Client: My target is a DUF1844 domain-containing protein from Bacteria, and the antibody Fv covers a greasy patch formed by two helical stretches, with loops and several acidic residues around it.
Target sequence: MTDPKSAGANPGGTELPGIDFSTLVLSLATSAMVHMGLVPDPEGGAAEKNLALAHQTIDTLEMLHAKTRGNLSDDETKLLQSVLYELRMSYVKARESKPA
Starting design: VH: EVQLVESGAEVKKPGASVKVSCKASGYTFTDYYMHWVRQAPGQRLEWMGWILIAINVKKYSQKFQDRVTITRDTSASTAYMELSSLRSEDTAIYYCARQKMSTSSSFVPGYNQYIDYWGQGTLVTVSS VL: QSALTQPASVSGSPGQSITISCTGTSSDIGGGGSVSWFQQHPGKAPKLMLYDVSKRASGVSSRFSGSKSGNTASLTISGLQAEDEADYYCSSLGPNLRFVFGGGTKLTVL

Predicted starting complex, target first:
């Protein structure tokens, strides 16, 4: 019987990385950074800056913070809190910048 | 060409602190995580922590979290690792190493999570 | 800290193939984790050879190949050459994007 974590039993097939909460948080943080124009979209193409989408992504992380209260490890809690703090600070700076 | 150039060797006494720098060139510094990894003589590689350069988010190994501080200066394209309360066991080569960020275009995080370039290493010797 | 298990040493003659194993758990290697292999010559920084289990880094000879089955990843070097004599480390991502390293394997080319 193959369990969900035994993907390695199919060595010729495509395996996707396992996911954990910290990886999800950092992936969403990357998306927010792309929408703020801080980094290019790693999947290519010219990413258009979109502060409304950045804000929505930060709101998603805030919602996850609320929904996971009391259910995260100390490491997960520290990561999510620091990501939220830094993304909020970056968002404020991006909103205050004038177009050149 | 990508380069990670670390500061020169250091000799320290027990109880002191050391701050190693890692200057990046040949790529966009803010597009990457920077890891710090050390190797004591004859020992395995030991992960110390990372910093997500663009937004200054950090994670430390539990072993080092009370003594290590990782920082960066984006205007200088330079990352730093400071280790305090040095002991003789901290004698090691300290490496910076970069990792490309992952995308989250779906619920599946990016696949290519690996260290691709290392600095030349900084020998820190802790002796009385 | 979790660690990945590698044999302390392996050896082979020029022209032979050898395999270095790297065994972890379902949470690091077995769970679809990204496995990397690094080569380290004495006094030098580690060099990335393989990533994502089997993908070769730029400029790495096709003599280097990788695979994974269950909780064990493998590095195979075919057509051994004297320059392949080095220490080899595997790594994977653990929780919180923490890299976990193997203890290293000294490859001797006889």
């Amino acid at each position: 019987m193959t369990d969900p974590k035994s993907a390695g039993a199919n060595p010729g097939g495509t395996e996707l990385p396992g996911i954990d909460f910290s990886t999800l948080v950092l992936s969403l943080a990357t998306s927010a950074m792309v929408h703020m124009g801080l980094v290019p979209d790693p999947e290519g193409g010219a990413a258009e800056k979109n502060l409304a989408l950045a804000h929505q992504t930060i709101d998603t992380l805030e919602m996850l913070h609320a929904k996971t209260r009391g259910n995260l490890s100390d490491d997960e809690t520290k990561l999510l809190q620091s990501v939220l703090y830094e993304l909020r600070m970056s968002y404020v700076k991006a909103r205050e910048s004038k177009p050149a | 060409e990508v380069q990670l150039v670390e500061s020169g060797a250091e000799v320290k006494k027990p109880g002191a602190s050391v701050k190693v720098s890692c200057k990046a060139s040949g790529y966009t510094f803010t597009d990457y995580y920077m890891h710090w990894v050390r190797q004591a003589p004859g020992q395995r590689l030991e992960w110390m922590g990372w910093i997500l350069i663009a937004i200054n988010v950090k994670k430390y190994s539990q072993k080092f979290q009370d003594r290590v501080t990782i920082t960066r200066d984006t205007s200088a394209s330079t990352a730093y690792m400071e280790l305090s309360s040095l002991r003789s066991e901290d004698t090691a080569i300290y490496y910076c190493a970069r990792q490309k960020m992952s995308t989250s275009s779906s619920f599946v995080p990016g696949y290519n999570q690996y260290i691709d370039y290392w600095g030349q290493g900084t020998l820190v010797t802790v002796s009385s | 800290q979790s660690a990945l298990t590698q044999p302390a040493s392996v050896s082979g003659s020029p022209g032979q193939s050898i395999t270095i194993s790297c065994t972890g758990t379902s949470s690091d290697i077995g769970g679809g984790g990204s496995v990397s292999w690094f080569q380290q010559h004495p006094g030098k920084a580690p060099k990335l050879m393989l990533y994502d289990v089997s993908k070769r880094a730029s400029g790495v000879s096709s003599r280097f190949s990788g695979s994974k089955s269950g909780n064990t990843a493998s590095l195979t070097i075919s057509g051994l050459q004297a320059e392949d004599e080095a220490d080899y480390y595997c790594s994977s991502l653990g929780p919180n994007l923490r890299f976990v390293f193997g203890g290293g394997t000294k490859l001797t080319v006889l």
What does the starting antibody hold on to?

Consultant: Numbers run sequentially along each chain. The greasy centre is target L26, M33, V83 and L87. HC W50, L52, I55 and V57, all in CDR-H2, cover it. CDR-H3 reaches over target T23, T30, V39 and P42, and CDR-L3 sits by target S22 and L26. At the edge, HC K59 forms a salt bridge with target D75, and LC K68 forms one with target E15. Every structure and every binding outcome discussed here is computed by a model, not measured in a laboratory.

Client: Start with HC I55Y. What does I55 do, and how does the replacement fare?

Consultant: I55 lies against target M33, E86 and L87. The mutant scores below the starting design, which stays the best design so far. The modelled pose changes, and Y55 now rests on target K78 and L79. Tyrosine is larger and carries a hydroxyl, so it probably fits the isoleucine's site poorly.

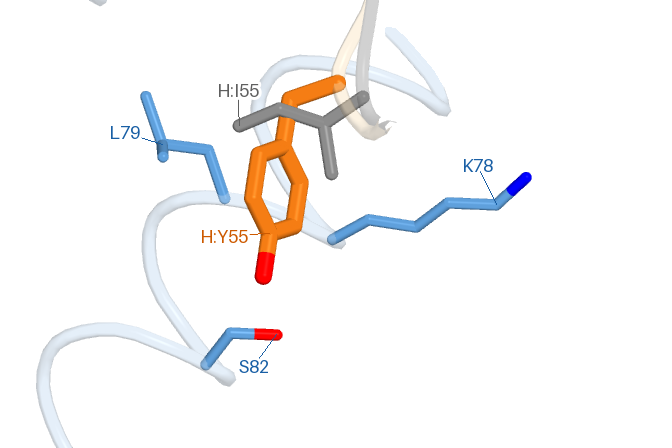
HC I55Y near target K78, L79 and S82, with the old side chain in gray, the new one in orange and the target in blue. Each close-up shows one of several predicted models, with close polar atoms joined by dashes; a bond that most other predictions lack is treated as absent in the text.

Client: Next is HC F107Y, in CDR-H3. Is F107 important to the contact?

Consultant: F107 only grazes target I19. Even so, this mutant is predicted to be helpful, and Y107 is carried forward in the new best design so far. The tyrosine makes no lasting contact of its own, while HC M101 gains one with target T30. These contacts don't really explain the gain.

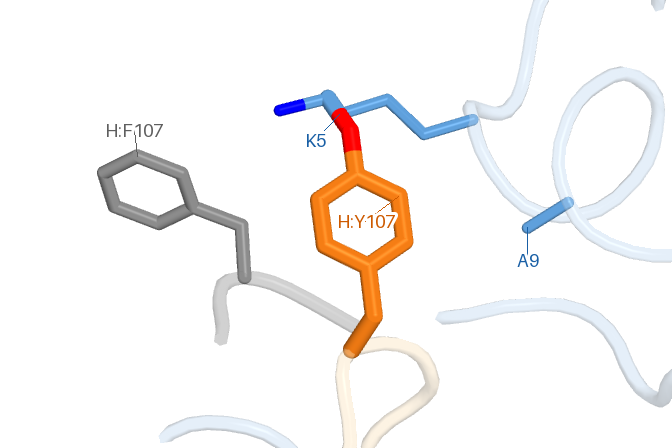
HC F107Y, with target K5 and A9 drawn nearby.

Client: What about HC S104R? There are acids around, so a positive charge sounds tempting.

Consultant: S104 just brushes target S31. The replacement is predicted to be harmless, scoring level with the best design so far, so S104 stays. R104 skims target E43 without forming a salt bridge. Opposite charges attract, but the contact is probably too loose to count for much.

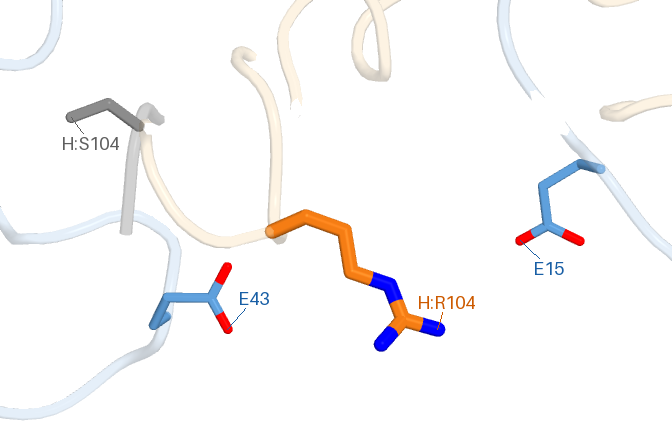
HC S104R beside target E15 and E43.

Client: And HC T103V? It swaps a hydroxyl for a methyl.

Consultant: T103 sits against target T30 and P42 and hydrogen-bonds to target S31. The mutant scores about level with the best design so far, and T103 is kept. V103 still rests on target P42 but loses the hydrogen bond and the T30 contact. Valine is close to threonine in size and greasier, which may offset the loss.

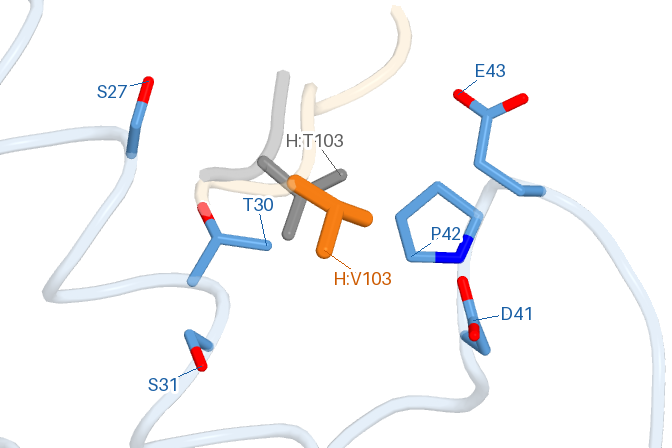
HC T103V among target S27, T30, S31, D41, P42 and E43.

Client: Suppose T103 becomes leucine and P109 does too, as HC T103L/P109L?

Consultant: T103 has the contacts just described, and P109 leans on target I19. Together the replacements are predicted to be harmless, neither lifting nor lowering the score noticeably, so neither is adopted. The pose shifts: L103 meets target S27, S31 and P42, while L109 moves onto target L26 and its backbone hydrogen-bonds to target S27. LC N96 also settles against target S22. New contacts seem to replace old ones, and the pair can't be separated.

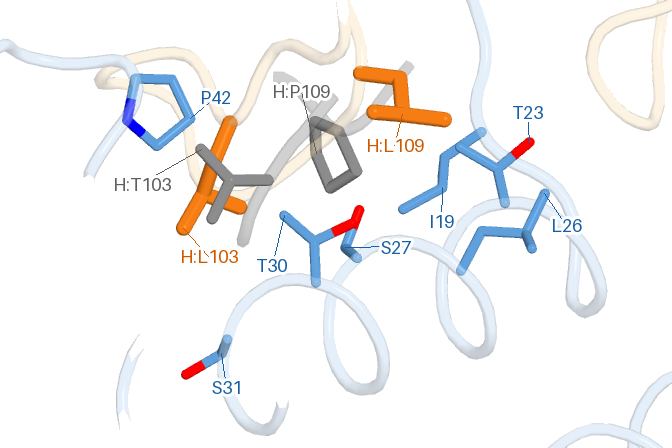
HC T103L/P109L with target I19, T23, L26, S27, T30, S31 and P42.

Client: Back in CDR-H2, what does HC A54S do?

Consultant: A54 lightly touches target M33 and V39. The mutant is predicted to be harmless, with no real change in score, and A54 remains. S54 skims the same two residues plus target L38. Both side chains are small, so the surface probably notices little difference.

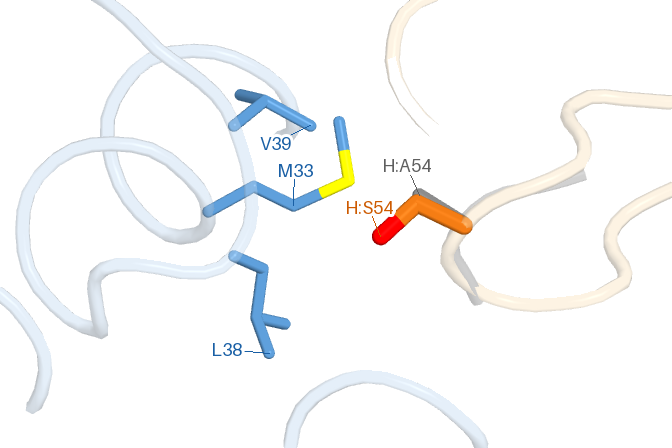
HC A54S next to target M33, L38 and V39.

Client: Then a pair across both chains, HC S104I/LC N96R.

Consultant: S104 brushes target S31, and LC N96 hydrogen-bonds to target S22. This mutant is expected to reduce affinity, so both old residues stay. I104 gains contact with target S27, T30 and S31, and LC L97 moves onto S22. R96 loses the bond to S22, though its backbone makes one to target D20. That lost polar contact may matter, but the two replacements were only tried together.

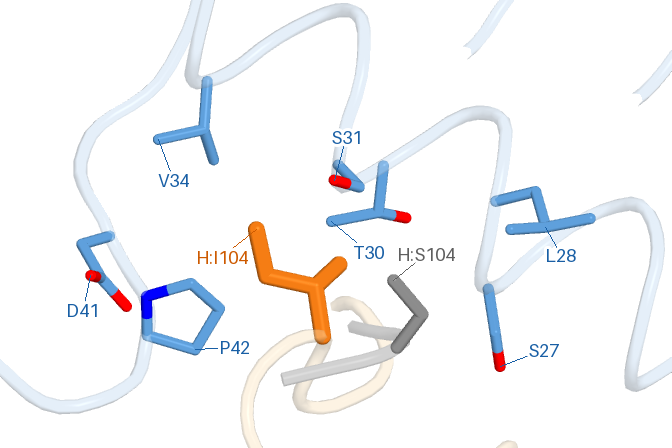
HC S104I with target S27, L28, T30, S31, V34, D41 and P42.

Client: Another pair, both in CDR-H3: HC M101I/Q113R. What do M101 and Q113 touch?

Consultant: M101 rests on target T30 and V39, and Q113 hardly meets target T23. The mutant is expected to enhance affinity, and I101 and R113 both go into the new best design so far. I101 keeps T30 but gives up V39; R113 lies along target P17; the backbone of LC N96 gains a hydrogen bond to target D20. Arginine's longer reach may help at P17, but the credit can't be divided.

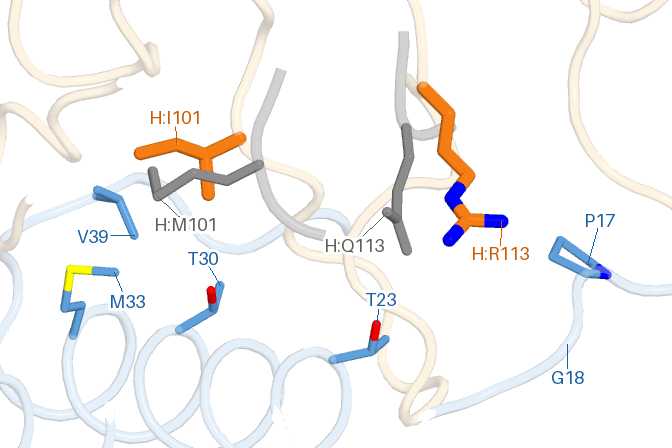
HC M101I/Q113R with target P17, G18, T23, T30, M33 and V39.

Client: Try position 55 again, now with a light-chain change: HC I55T/LC G30N.

Consultant: I55 currently sits on target M33 and L87, while LC G30 makes no lasting contact. The mutant is predicted to be severely harmful, scoring far below the best design so far, which stands. T55 holds on to M33 but loses L87, and N30 still touches nothing steadily. HC N56 gains a hydrogen bond to target E86, without rescuing the score. Threonine is smaller and more polar than isoleucine, a likely handicap on a greasy surface, though G30N came along too.

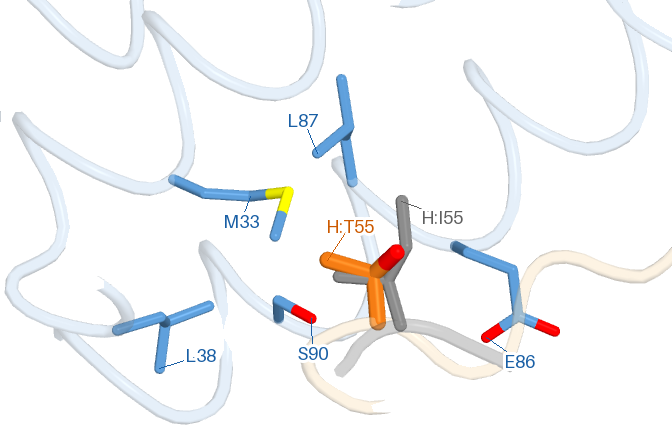
HC I55T facing target M33, L38, E86, L87 and S90.

Client: How about HC Y111R, further along CDR-H3?

Consultant: Y111 has no lasting contact with the target. The mutant scores level with the best design so far, so Y111 is retained. R111 does reach target P17, but the LC N96 backbone bond to target D20 disappears. Perhaps one contact simply pays for the other.

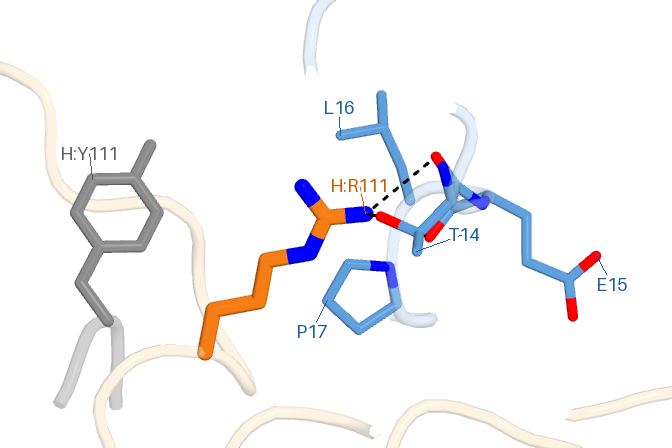
HC Y111R near target T14, E15, L16 and P17.

Client: Now HC A54S once more, this time joined to LC G31L.

Consultant: A54 lightly touches target M33 and V39, and LC G31 skims target L16, P17 and G18. Predicted to be harmless, the mutant makes no clear difference and isn't adopted. S54 again only skims M33, L38 and V39. L31 forms a backbone-to-backbone hydrogen bond with target G18, while HC W50 loses its hold on target L26. A gain at the edge may be balanced by a loss in the centre.

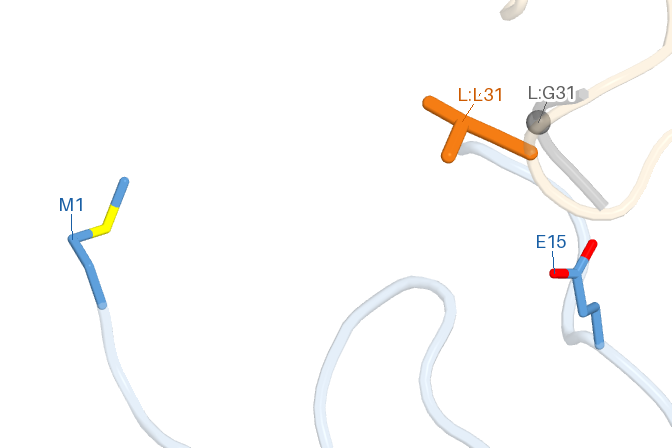
LC G31L, with target M1 and E15 drawn.

Client: What does LC L97I do in CDR-L3?

Consultant: L97 rests on target L26. The score of the mutant stays about where it was, so L97 remains. I97 rests on L26 as well. The two side chains are similarly greasy and have the same number of atoms, which probably explains the tie.

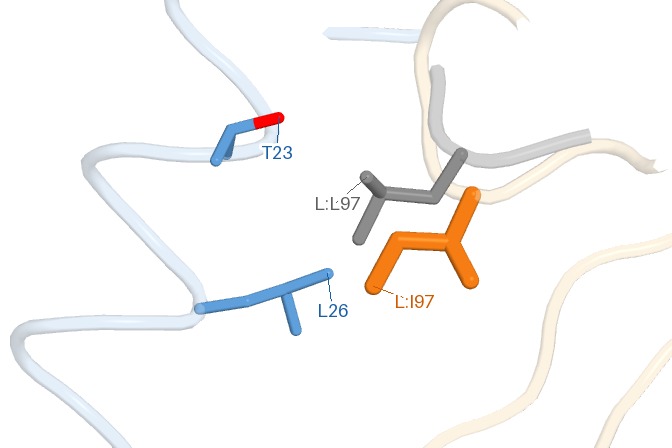
LC L97I against target T23 and L26.

Client: And HC Y114P? That puts a proline near the end of CDR-H3.

Consultant: Y114 makes no lasting contact with the target. The mutant scores above the best design so far and replaces it, so P114 is carried forward. P114 doesn't touch the target steadily either, so contacts can't account for the gain. Proline restricts the backbone, and a steadier loop is one possible reason, but that is a guess.

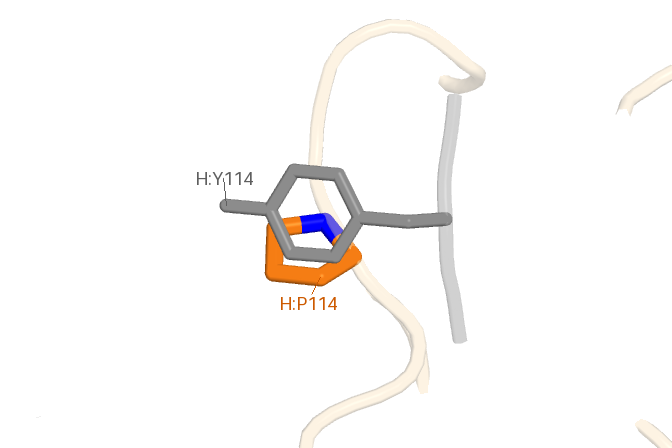
HC Y114P, with no target residue close enough to be drawn.

Client: Next, HC N56I, right beside position 55.

Consultant: N56 barely meets target E86. The replacement is predicted to be harmless, leaving the score essentially unchanged, and N56 stays. I56 sits against E86 and hydrogen-bonds to it through its own backbone, and HC I55 also moves onto E86. A greasy side chain has no charge to offer an acid, so the extra contact may be worth little.

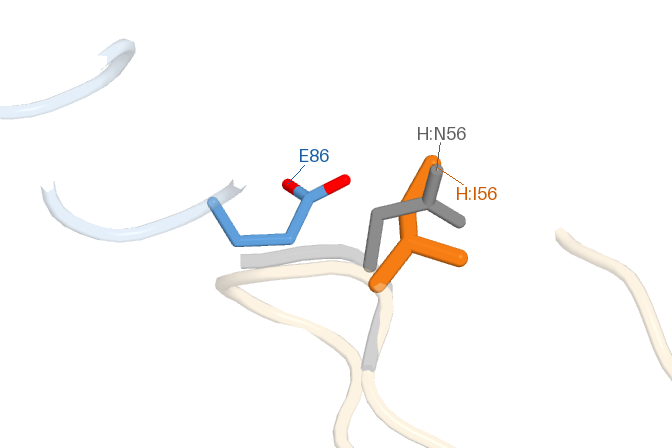
HC N56I beside target E86.

Client: Would asparagine work at 55 itself, as HC I55N alone?

Consultant: I55 is still resting on target M33 and L87. The mutant scores far below the best design so far, which is unchanged. N55 keeps M33 and loses L87, just as T55 did. Asparagine is polar, and probably a poor match for these greasy neighbours. With no second replacement here, the predicted loss belongs to position 55.

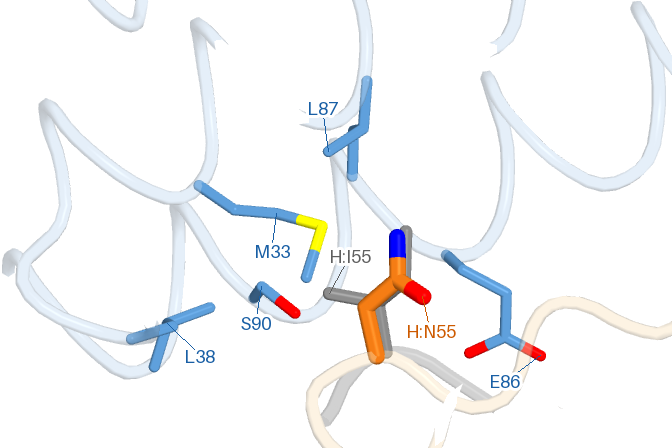
HC I55N facing target M33, L38, E86, L87 and S90.

Client: Let me ask about HC V57A/S106Y.

Consultant: V57 covers target V83 and E86, and S106 grazes target S27. This mutant is expected to reduce affinity, so V57 and S106 both stay. A57 scarcely reaches V83 and no longer meets E86, while Y106 finds target L16. Alanine's smaller side chain probably leaves V83 less well covered, but S106Y could share the blame.

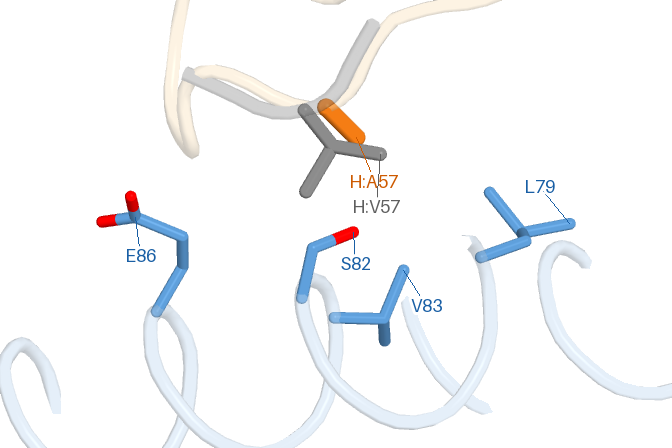
HC V57A with target L79, S82, V83 and E86.

Client: And LC L97V, shortening that side chain?

Consultant: L97 now touches target S22, T23 and L26. The mutant is predicted to be harmless, level with the best design so far, and L97 is kept. V97 holds all three contacts, though HC Y33 loses its own with L26. Valine is smaller but still greasy, which seems to be enough here.

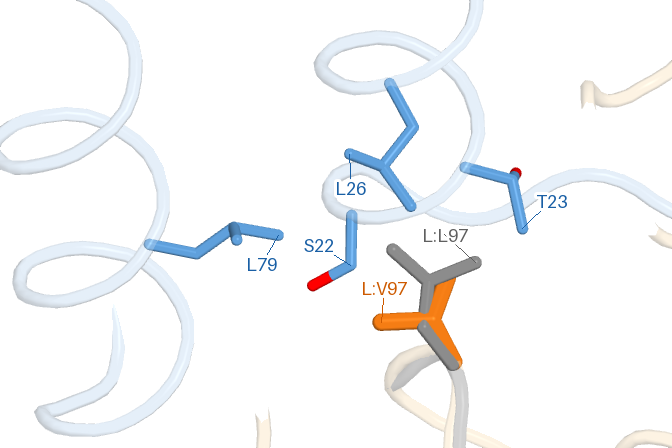
LC L97V with target S22, T23, L26 and L79.

Client: So which design comes out on top, and how does it compare with the start?

Consultant: It is the one carrying HC F107Y, M101I/Q113R and Y114P, and it scores far above the starting design.
Final design: VH: EVQLVESGAEVKKPGASVKVSCKASGYTFTDYYMHWVRQAPGQRLEWMGWILIAINVKKYSQKFQDRVTITRDTSASTAYMELSSLRSEDTAIYYCARQKISTSSSYVPGYNRPIDYWGQGTLVTVSS VL: QSALTQPASVSGSPGQSITISCTGTSSDIGGGGSVSWFQQHPGKAPKLMLYDVSKRASGVSSRFSGSKSGNTASLTISGLQAEDEADYYCSSLGPNLRFVFGGGTKLTVL

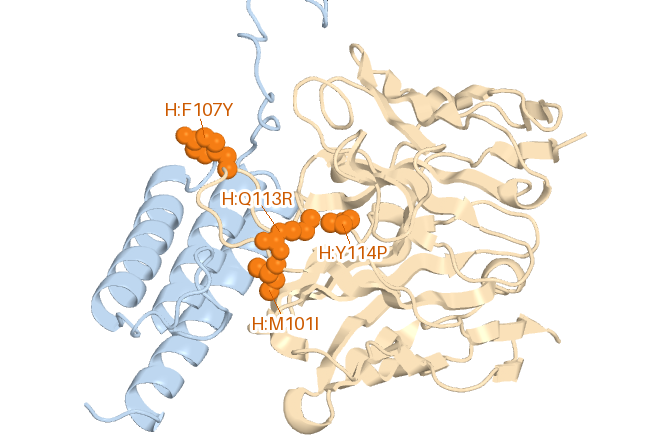
The whole final complex, with the target in pale blue, the binder in pale orange and the changed side chains as orange spheres.

Client: What does this target want from a binder, then?

Consultant: Above all, the predictions favor a greasy side chain of the right size at HC 55, over target M33 and L87. Isoleucine serves well; tyrosine alone scores lower and asparagine alone far lower, as does threonine alongside LC G30N. Valine at HC 57, over target V83 and E86, also looks worth keeping, though alanine was tried only with S106Y.

LC 97 needs a greasy residue against target L26, and leucine, isoleucine and valine score alike. LC N96 bonds to target S22 and D20 in the final model; arginine there scores lower, but only together with HC S104I.

In CDR-H3, the predictions favor Y107 over F107, P114 over Y114, and I101 with R113 as a pair. Their contacts explain little of this, so they are weaker rules to carry elsewhere. HC 54, 56, 103 and 111 tolerate the changes tried, so they offer room for other needs.

The final model also pairs LC R98 with target D75. A positive charge suits that acid, but no replacement tests it. What to avoid is a polar or oversized residue at HC 55, and counting on added contacts alone: several mutants gain them without any predicted benefit.